A glutamine sits midway along a helix of the target, the HupH hydrogenase expression protein C-terminal domain-containing protein from Chromatiaceae, its polar amide flanked by a valine and a leucine on neighboring turns. The binder is a 94-residue miniprotein.

Target sequence: MTSLSDIPVLAPRGEPLPGESPVVSAVLNQVMELLAQFLASGTAAALDLRRVPRMDAATYQQLKDALSTGEVTATVAADVRVEISETQYPGVWWVTHRNERGDIVTELIEVTEVPAILKSHVADMRAGLQRLEQALALPSSREGTPAPA

Starting binder: MKITILSMEKEVFEKDGYTFYRYNVEIELEDGKKYTVKILIVKEENYWFAFTLVKNDGGSATAFILEIDDSENYTEEDVVKKSLELAVEEIEEQ

Folding the sequences together gives this model.
Amino acid sequence: MTSLSDIPVLAPRGEPLPGESPVVSAVLNQVMELLAQFLASGTAAALDLRRVPRMDAATYQQLKDALSTGEVTATVAADVRVEISETQYPGVWWVTHRNERGDIVTELIEVTEVPAILKSHVADMRAGLQRLEQALALPSSREGTPAPA
Amino acid sequence: MKITILSMEKEVFEKDGYTFYRYNVEIELEDGKKYTVKILIVKEENYWFAFTLVKNDGGSATAFILEIDDSENYTEEDVVKKSLELAVEEIEEQ
């Protein structure tokens, strides 16, 4: 193994390989397979872009350009920020999770009808109902109601 | 871990000056469970890439990528074998 001091890191490392990068073509092929699988069985899936080797800045941008944008964007602002963008391919979503510092923690291509993070959980919905009842000065719904004898 | 290969379909196609090898592999593990493993392989002058998808029990496909330097010393079959080994490891972590 070559030591880090032996690696010529001063040269630009973002130059494309001869011809177009095969990484973009390979990711698009994987997306095609996931979309075909979804159409066949309803199975949602994701491709973790953080695991793709040789995803330099130029390749990343080529992939982003190839997938482009569609009609839908969404942002989930919680403890982590999640940015969701539909690509030009319906059912194919670019999903970026950022921490409070703005660093990308996870980045996915998610293939599904609607990304799972956009669905409200029933427990959260119940808490929301209680907050609405409080805001209207109504008693909490059914909590603690005695069972009929 | 031993696996049984139940089927293996291979397709070769060209895109942008690269040759891609697409494998659709059905495997069975020792416990009798079956999985589909889809492997896309491309050879560069100096390395192999393999992009592998395996369907997991949670209804999500698990994807991982293998890069093998010094591609002239390895065959595409070597890459398929390694990709399947990694797929089994991923399945067993579930």

Every structure, gain, loss and unchanged result below is a computational estimate, not a measurement. Each variant is built from and compared with the template, the best design so far.

## Variant 1: position 44

Binder loop residue Glu44 goes to Arg, in a starting design with no reliable placement on the target. The variant ranks lower and is dropped. It cannot be placed either, so contacts offer no explanation.

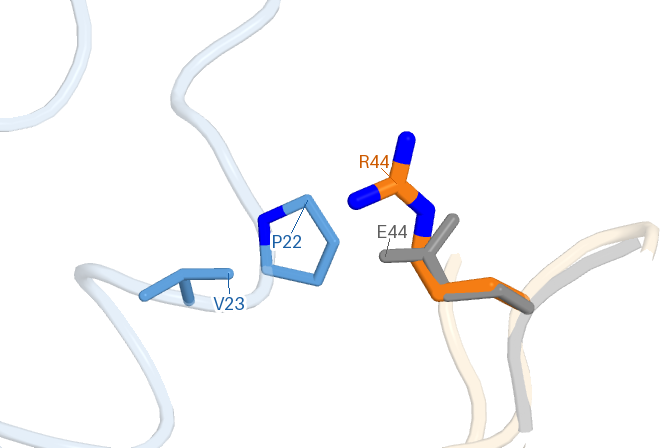
Glu44 to Arg near target Pro22 and Val23, with the old side chain overlaid in gray, the new one orange and target residues blue. Here and below, any dashes link polar atoms that lie close in one sampled model; the text follows the consensus of the predictions, so the two can differ.

## Variant 2: positions 42 and 49

Val42 to Leu and Phe49 to Leu alter strands 3 and 4 of the still unplaced binder. The modelled interface improves, and this becomes the template. Leu42 rests against target Pro22, and Leu49 against target Pro53. Leucines plausibly suit these nonpolar rings, though neither mutation can be credited alone.

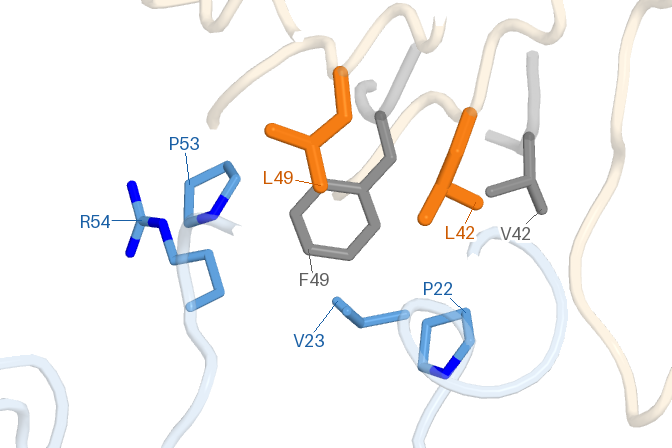
Val42 to Leu and Phe49 to Leu, with target Pro22, Val23, Pro53 and Arg54.

## Variant 3: position 15

Lys15 to Asn replaces a strand 1 residue that grazes target Glu20 and Ser25. The variant ranks far higher and is carried forward. Asn15 hydrogen-bonds to target Asn29, while binder Arg22 leaves Asn29 for a salt bridge with target Glu33. The short amide may let both binder residues find suitable partners.

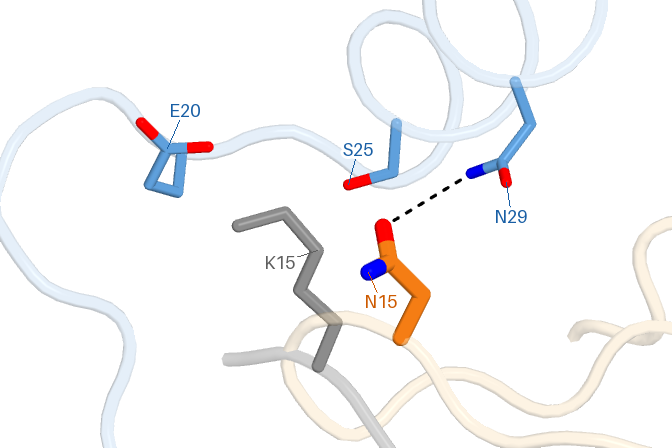
Lys15 to Asn, with target Glu20, Ser25 and Asn29.

## Variant 4: positions 17, 42 and 55

Gly17 to Asp, Leu42 to Thr and Lys55 to Arg come together. The loop glycine has no stable partner, Leu42 touches target Pro22 and Ala26, and Lys55 brushes target Gln37, Ser41 and Thr43. The calculation strongly disfavors the set, and the binder's placement becomes uncertain. Lost nonpolar surface at position 42 is one possible cause.

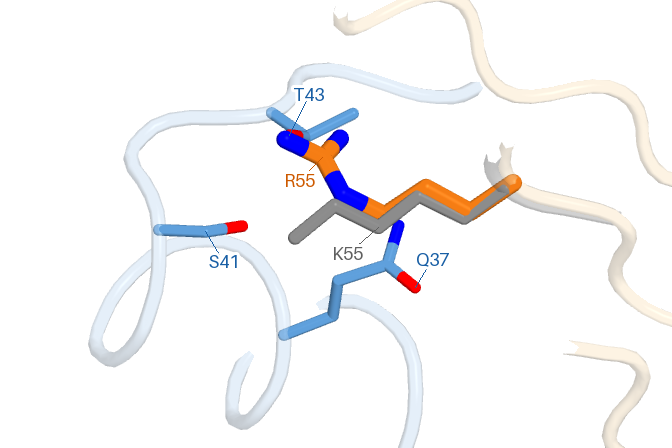
Lys55 to Arg, overlaid near target Gln37, Ser41 and Thr43.

## Variant 5: position 53

Leu53 to Ile changes a strand 4 residue lying against target Leu34 and Gln37. It underperforms in silico, so leucine stays. Ile53 touches target Gln30, Glu33 and Leu34, and binder Phe51 loses target Leu47. Branching closer to the backbone may prevent the reach to Gln37.

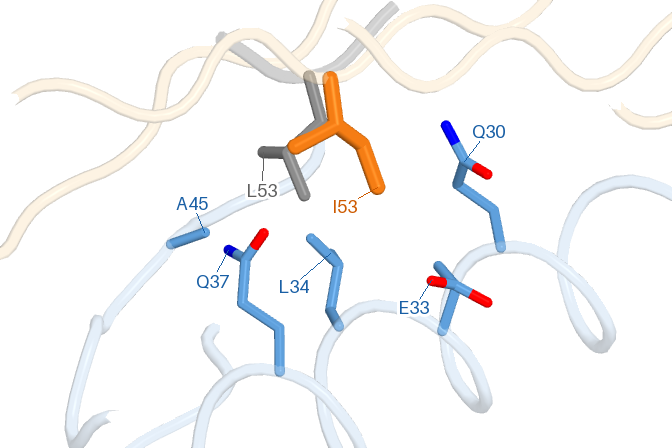
Leu53 to Ile, with target Gln30, Glu33, Leu34 and Gln37.

## Variant 6: positions 59, 67 and 69

Binder strand 5 receives Gly59 to Gln, Glu67 to Trp and Asp69 to Glu. Gly59 skims target Thr43, both acids pair with target Arg54, and Glu67 also touches target Pro53. The combination is predicted to be very damaging. Gln59 gains a backbone hydrogen bond to target Ala44 and Glu69 keeps its salt bridge, but Trp67 only lies against Pro53 and Arg54. The missing charge pair may contribute.

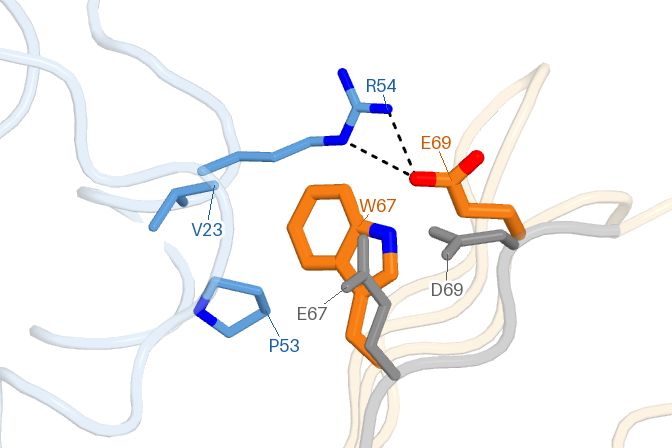
Glu67 to Trp and Asp69 to Glu, with target Val23, Pro53 and Arg54.

## Variant 7: positions 42, 44 and 67

The mutations are Leu42 to Phe, Glu44 to Asp and Glu67 to Lys. Leu42 and Glu44 share target Pro22, and Glu67 pairs with target Arg54. The variant ranks far lower, with no dependable docking. Lysine could repel Arg54 and phenylalanine could crowd the helix, but the effects are inseparable.

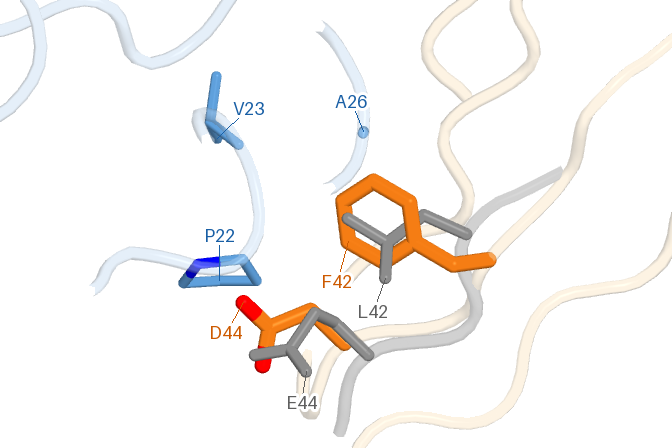
Leu42 to Phe and Glu44 to Asp, overlaid near target Pro22, Val23 and Ala26.

## Variant 8: positions 18, 22 and 47

Tyr18 to Ile, Arg22 to Glu and Tyr47 to His replace residues that respectively contact target Ser21 and Pro22, Glu33, and Arg54. The modelled interface deteriorates sharply, leaving no credible arrangement. An acid facing Glu33 is a likely liability, and losing the tyrosine rings may add to it.

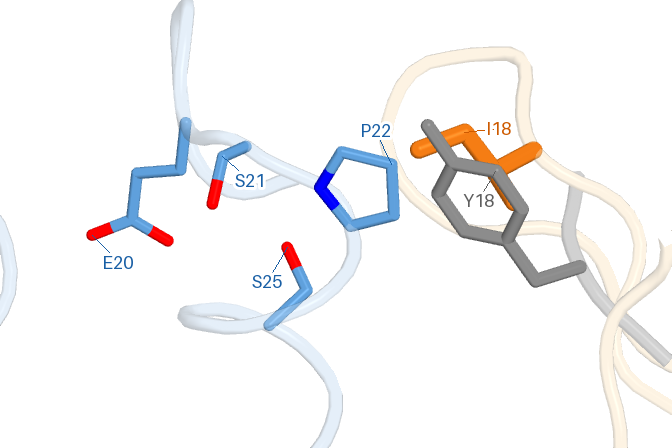
Tyr18 to Ile, with target Glu20, Ser21, Pro22 and Ser25.

## Variant 9: position 16

Asp16 to Asn changes a binder loop acid lying close to target Glu20. The calculation favors it, and it joins the template. Asn16 hydrogen-bonds to Glu20, apparently turning repulsion into attraction with little change in size.

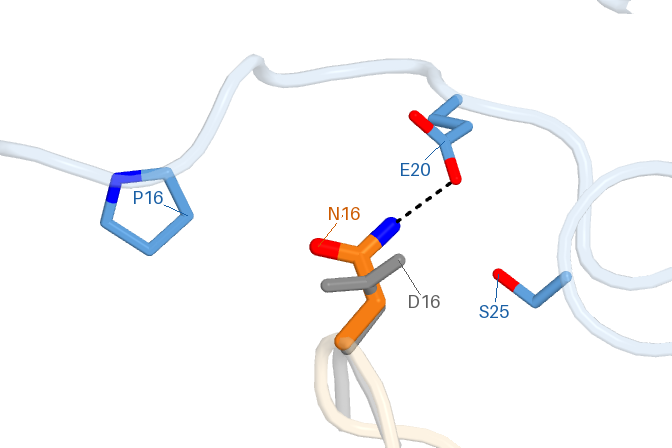
Asp16 to Asn, with target Pro16, Glu20 and Ser25.

## Variant 10: position 16

Asn16 to Leu replaces that hydrogen-bond partner of target Glu20. The variant ranks lower, and asparagine remains. Leu16 lies against target Ser25, as does binder Tyr18, but this seems not to repay the lost polar contact.

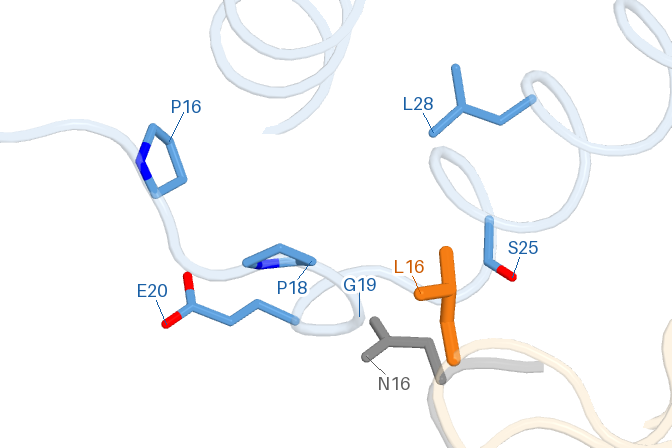
Asn16 to Leu, with target Glu20, Ser25 and Leu28.

## Variant 11: position 90

Glu90 to Asp shortens a binder helix residue with no lasting target contact. It is predicted to be tolerated, ranking about level, and is not adopted. Asp90 also lacks a partner, which probably explains the indifference.

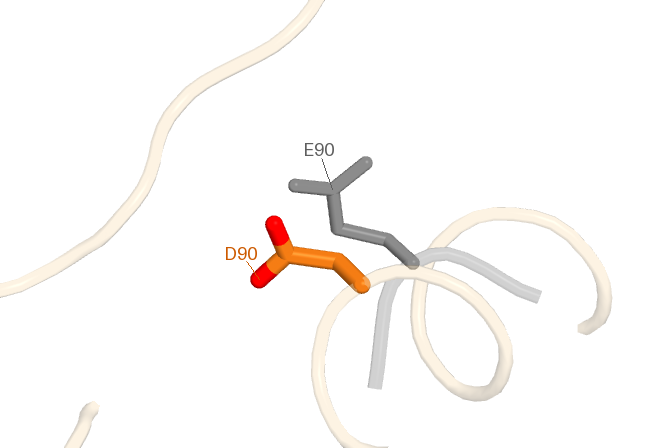
Glu90 to Asp, with no target residue near enough to draw.

## Variant 12: position 53

Leu53 to Ile recurs, now in the template containing Asn16, where the leucine still touches target Leu34 and Gln37. It again underperforms in silico. Ile53 trades Gln37 for target Gln30, and binder Phe51 again loses target Leu47. The repeat suggests that shape matters here beyond hydrophobicity.

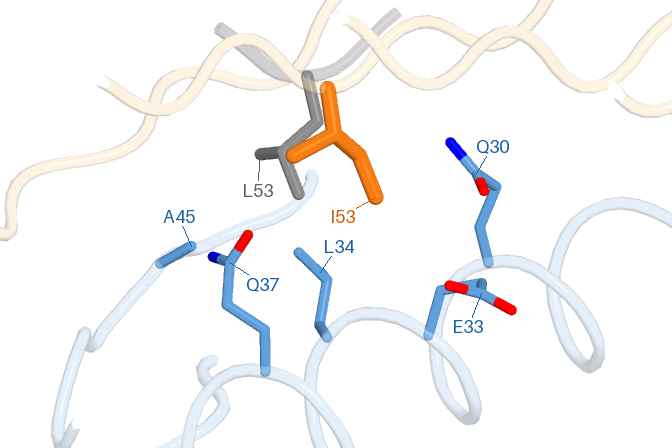
Leu53 to Ile, beside target Gln30, Leu34 and Gln37.

## Variant 13: position 9

Glu9 to Lys reverses a strand 1 charge that has no regular target partner. The ranking is essentially unchanged, and the template stands. Lys9 is equally unengaged, so its charge probably matters little to the interface.

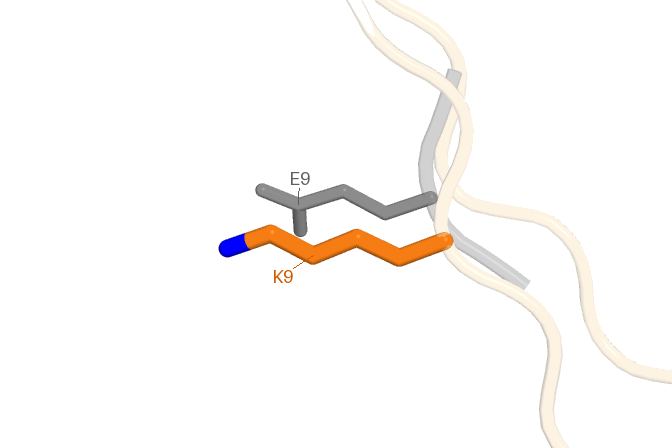
Glu9 to Lys, with no target residue within drawing range.

## Variant 14: position 40

Leu40 to Asn alters a strand 3 residue resting on target Asn29 and Gln30. The calculation strongly disfavors it. Asn40 hydrogen-bonds to Gln30, but the bonds from binder Asn15 to target Asn29 and from binder Ala61 to target Ala44 disappear. Although its partners are polar, leucine's bulk may seat the sheet against the helix.

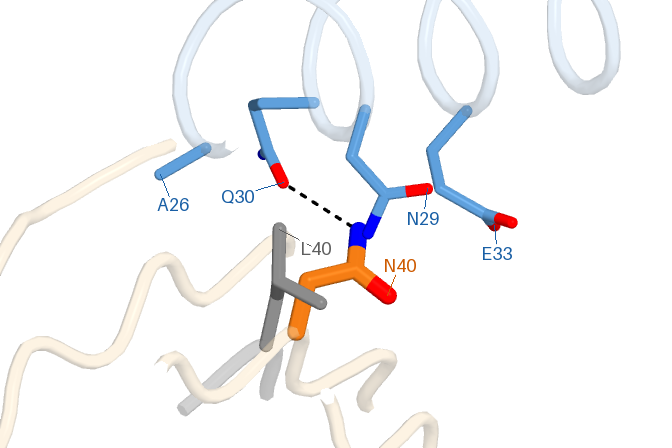
Leu40 to Asn, with target Ala26, Asn29, Gln30 and Glu33.

## Variant 15: positions 38 and 69

Lys38 to His and Asp69 to Glu change the salt-bridge partners of target Glu33 and Arg54, respectively. The pair ranks about the same and is not kept. Both new side chains make only glancing contact. Binder Arg22 and Glu67 serve the same target charges, perhaps making these bridges dispensable.

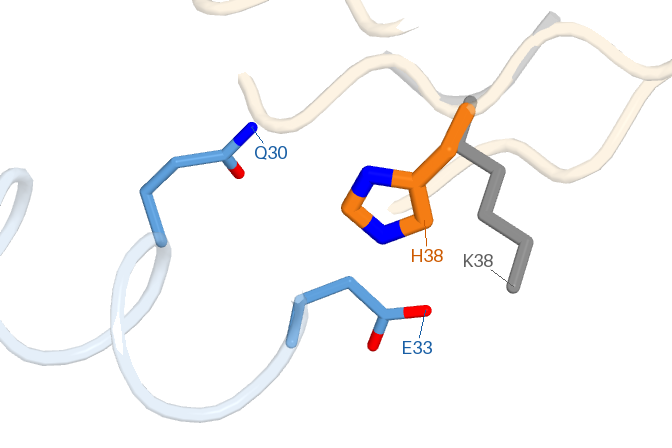
Lys38 to His, with target Gln30 and Glu33.

## Variant 16: positions 51, 66 and 69

Phe51 to Pro accompanies Leu66 to Tyr and Asp69 to Pro. Phe51, on strand 4, covers target Ala26, Val27, Gln30 and Leu47, Leu66 has no consistent partner, and Asp69 pairs with target Arg54. The set is predicted to be advantageous and becomes the template.

The binder shifts. Pro51 retains Ala26 and Gln30, Tyr66 grazes target Pro53, and Pro69 makes no lasting contact. Binder Leu49 gains target Pro22 and Val23, and the backbone of binder Thr52 hydrogen-bonds to Gln30, although binder Phe13 and Tyr18 lose some contacts. A smaller residue at 51 may let the sheet settle closer, but no mutation is tested alone.

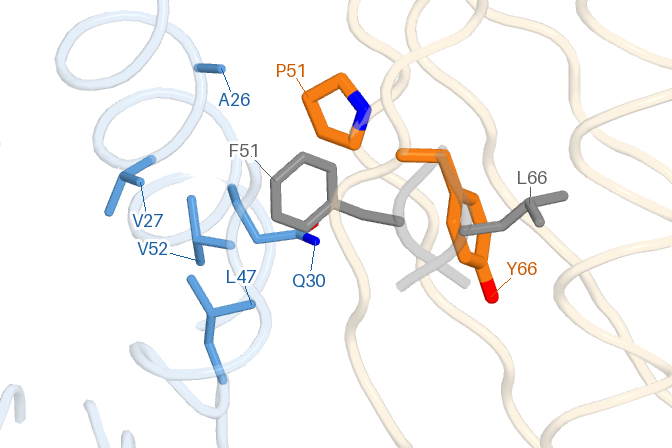
Phe51 to Pro and Leu66 to Tyr, with target Ala26, Val27, Gln30 and Leu47.

## Variant 17: positions 61 and 67

Ala61 to Glu and Glu67 to Met alter strand 5. Ala61 lightly contacts target Gln37 and Thr43 through Ala45, while Glu67 touches target Pro53 and pairs with target Arg54. The variant ranks far lower. Glu61 presses against Gln37 and Thr43, binder Lys55 loses its hydrogen bond to target Ser41, and Met67 keeps the packing without the salt bridge. Crowding, the lost charge or both could be responsible.

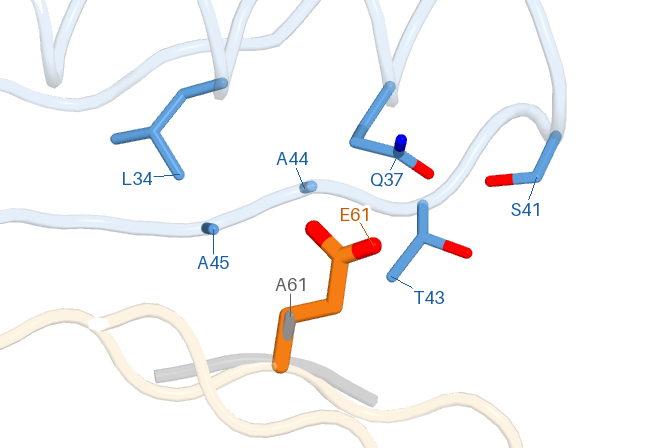
Ala61 to Glu, with target Gln37, Ser41, Thr43 and Ala44.

## What the predictions favor

Variant 16 is the best design, ranking far above the start with a confidently predicted interface. It carries Asn15, Asn16, Leu42, Leu49, Pro51, Tyr66 and Pro69.

Final binder: MKITILSMEKEVFENNGYTFYRYNVEIELEDGKKYTVKILILKEENYWLAPTLVKNDGGSATAFIYEIPDSENYTEEDVVKKSLELAVEEIEEQ

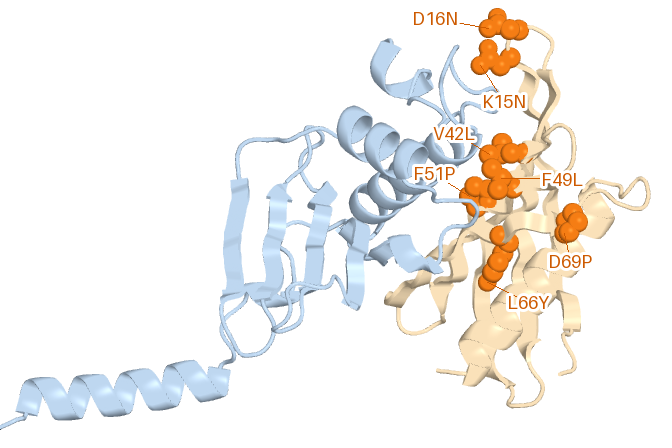
The final complex, with the target pale blue, the binder pale orange and side chains that differ from the start as orange spheres.

The predictions favor a nonpolar sheet face laid along the target helix from Pro22 to Gln37. Binder Leu40, Leu42, Leu49, Pro51, Leu53, Ala63 and Ile65 supply it, with Ile65 also reaching target Leu47, Val52 and Pro53. Amid these, target Gln30 hydrogen-bonds to the binder backbone at Thr52 and Phe64. The binder aromatics Phe13, Tyr18 and Phe20 cover the target loop from Pro12 to Glu15.

Complementary charges surround this face: binder Arg22 and Lys38 meet target Glu33, binder Glu67 meets target Arg54, and binder Glu90 now reaches target Arg51. Asparagine is favored at binder positions 15 and 16, although neither is among the final model's main contacts.

The calculation argues against asparagine at binder position 40, isoleucine at 53, and aspartate or leucine at 16. Every variant that replaces Leu42, Arg22 or Glu67 also ranks far lower, though always with other mutations present.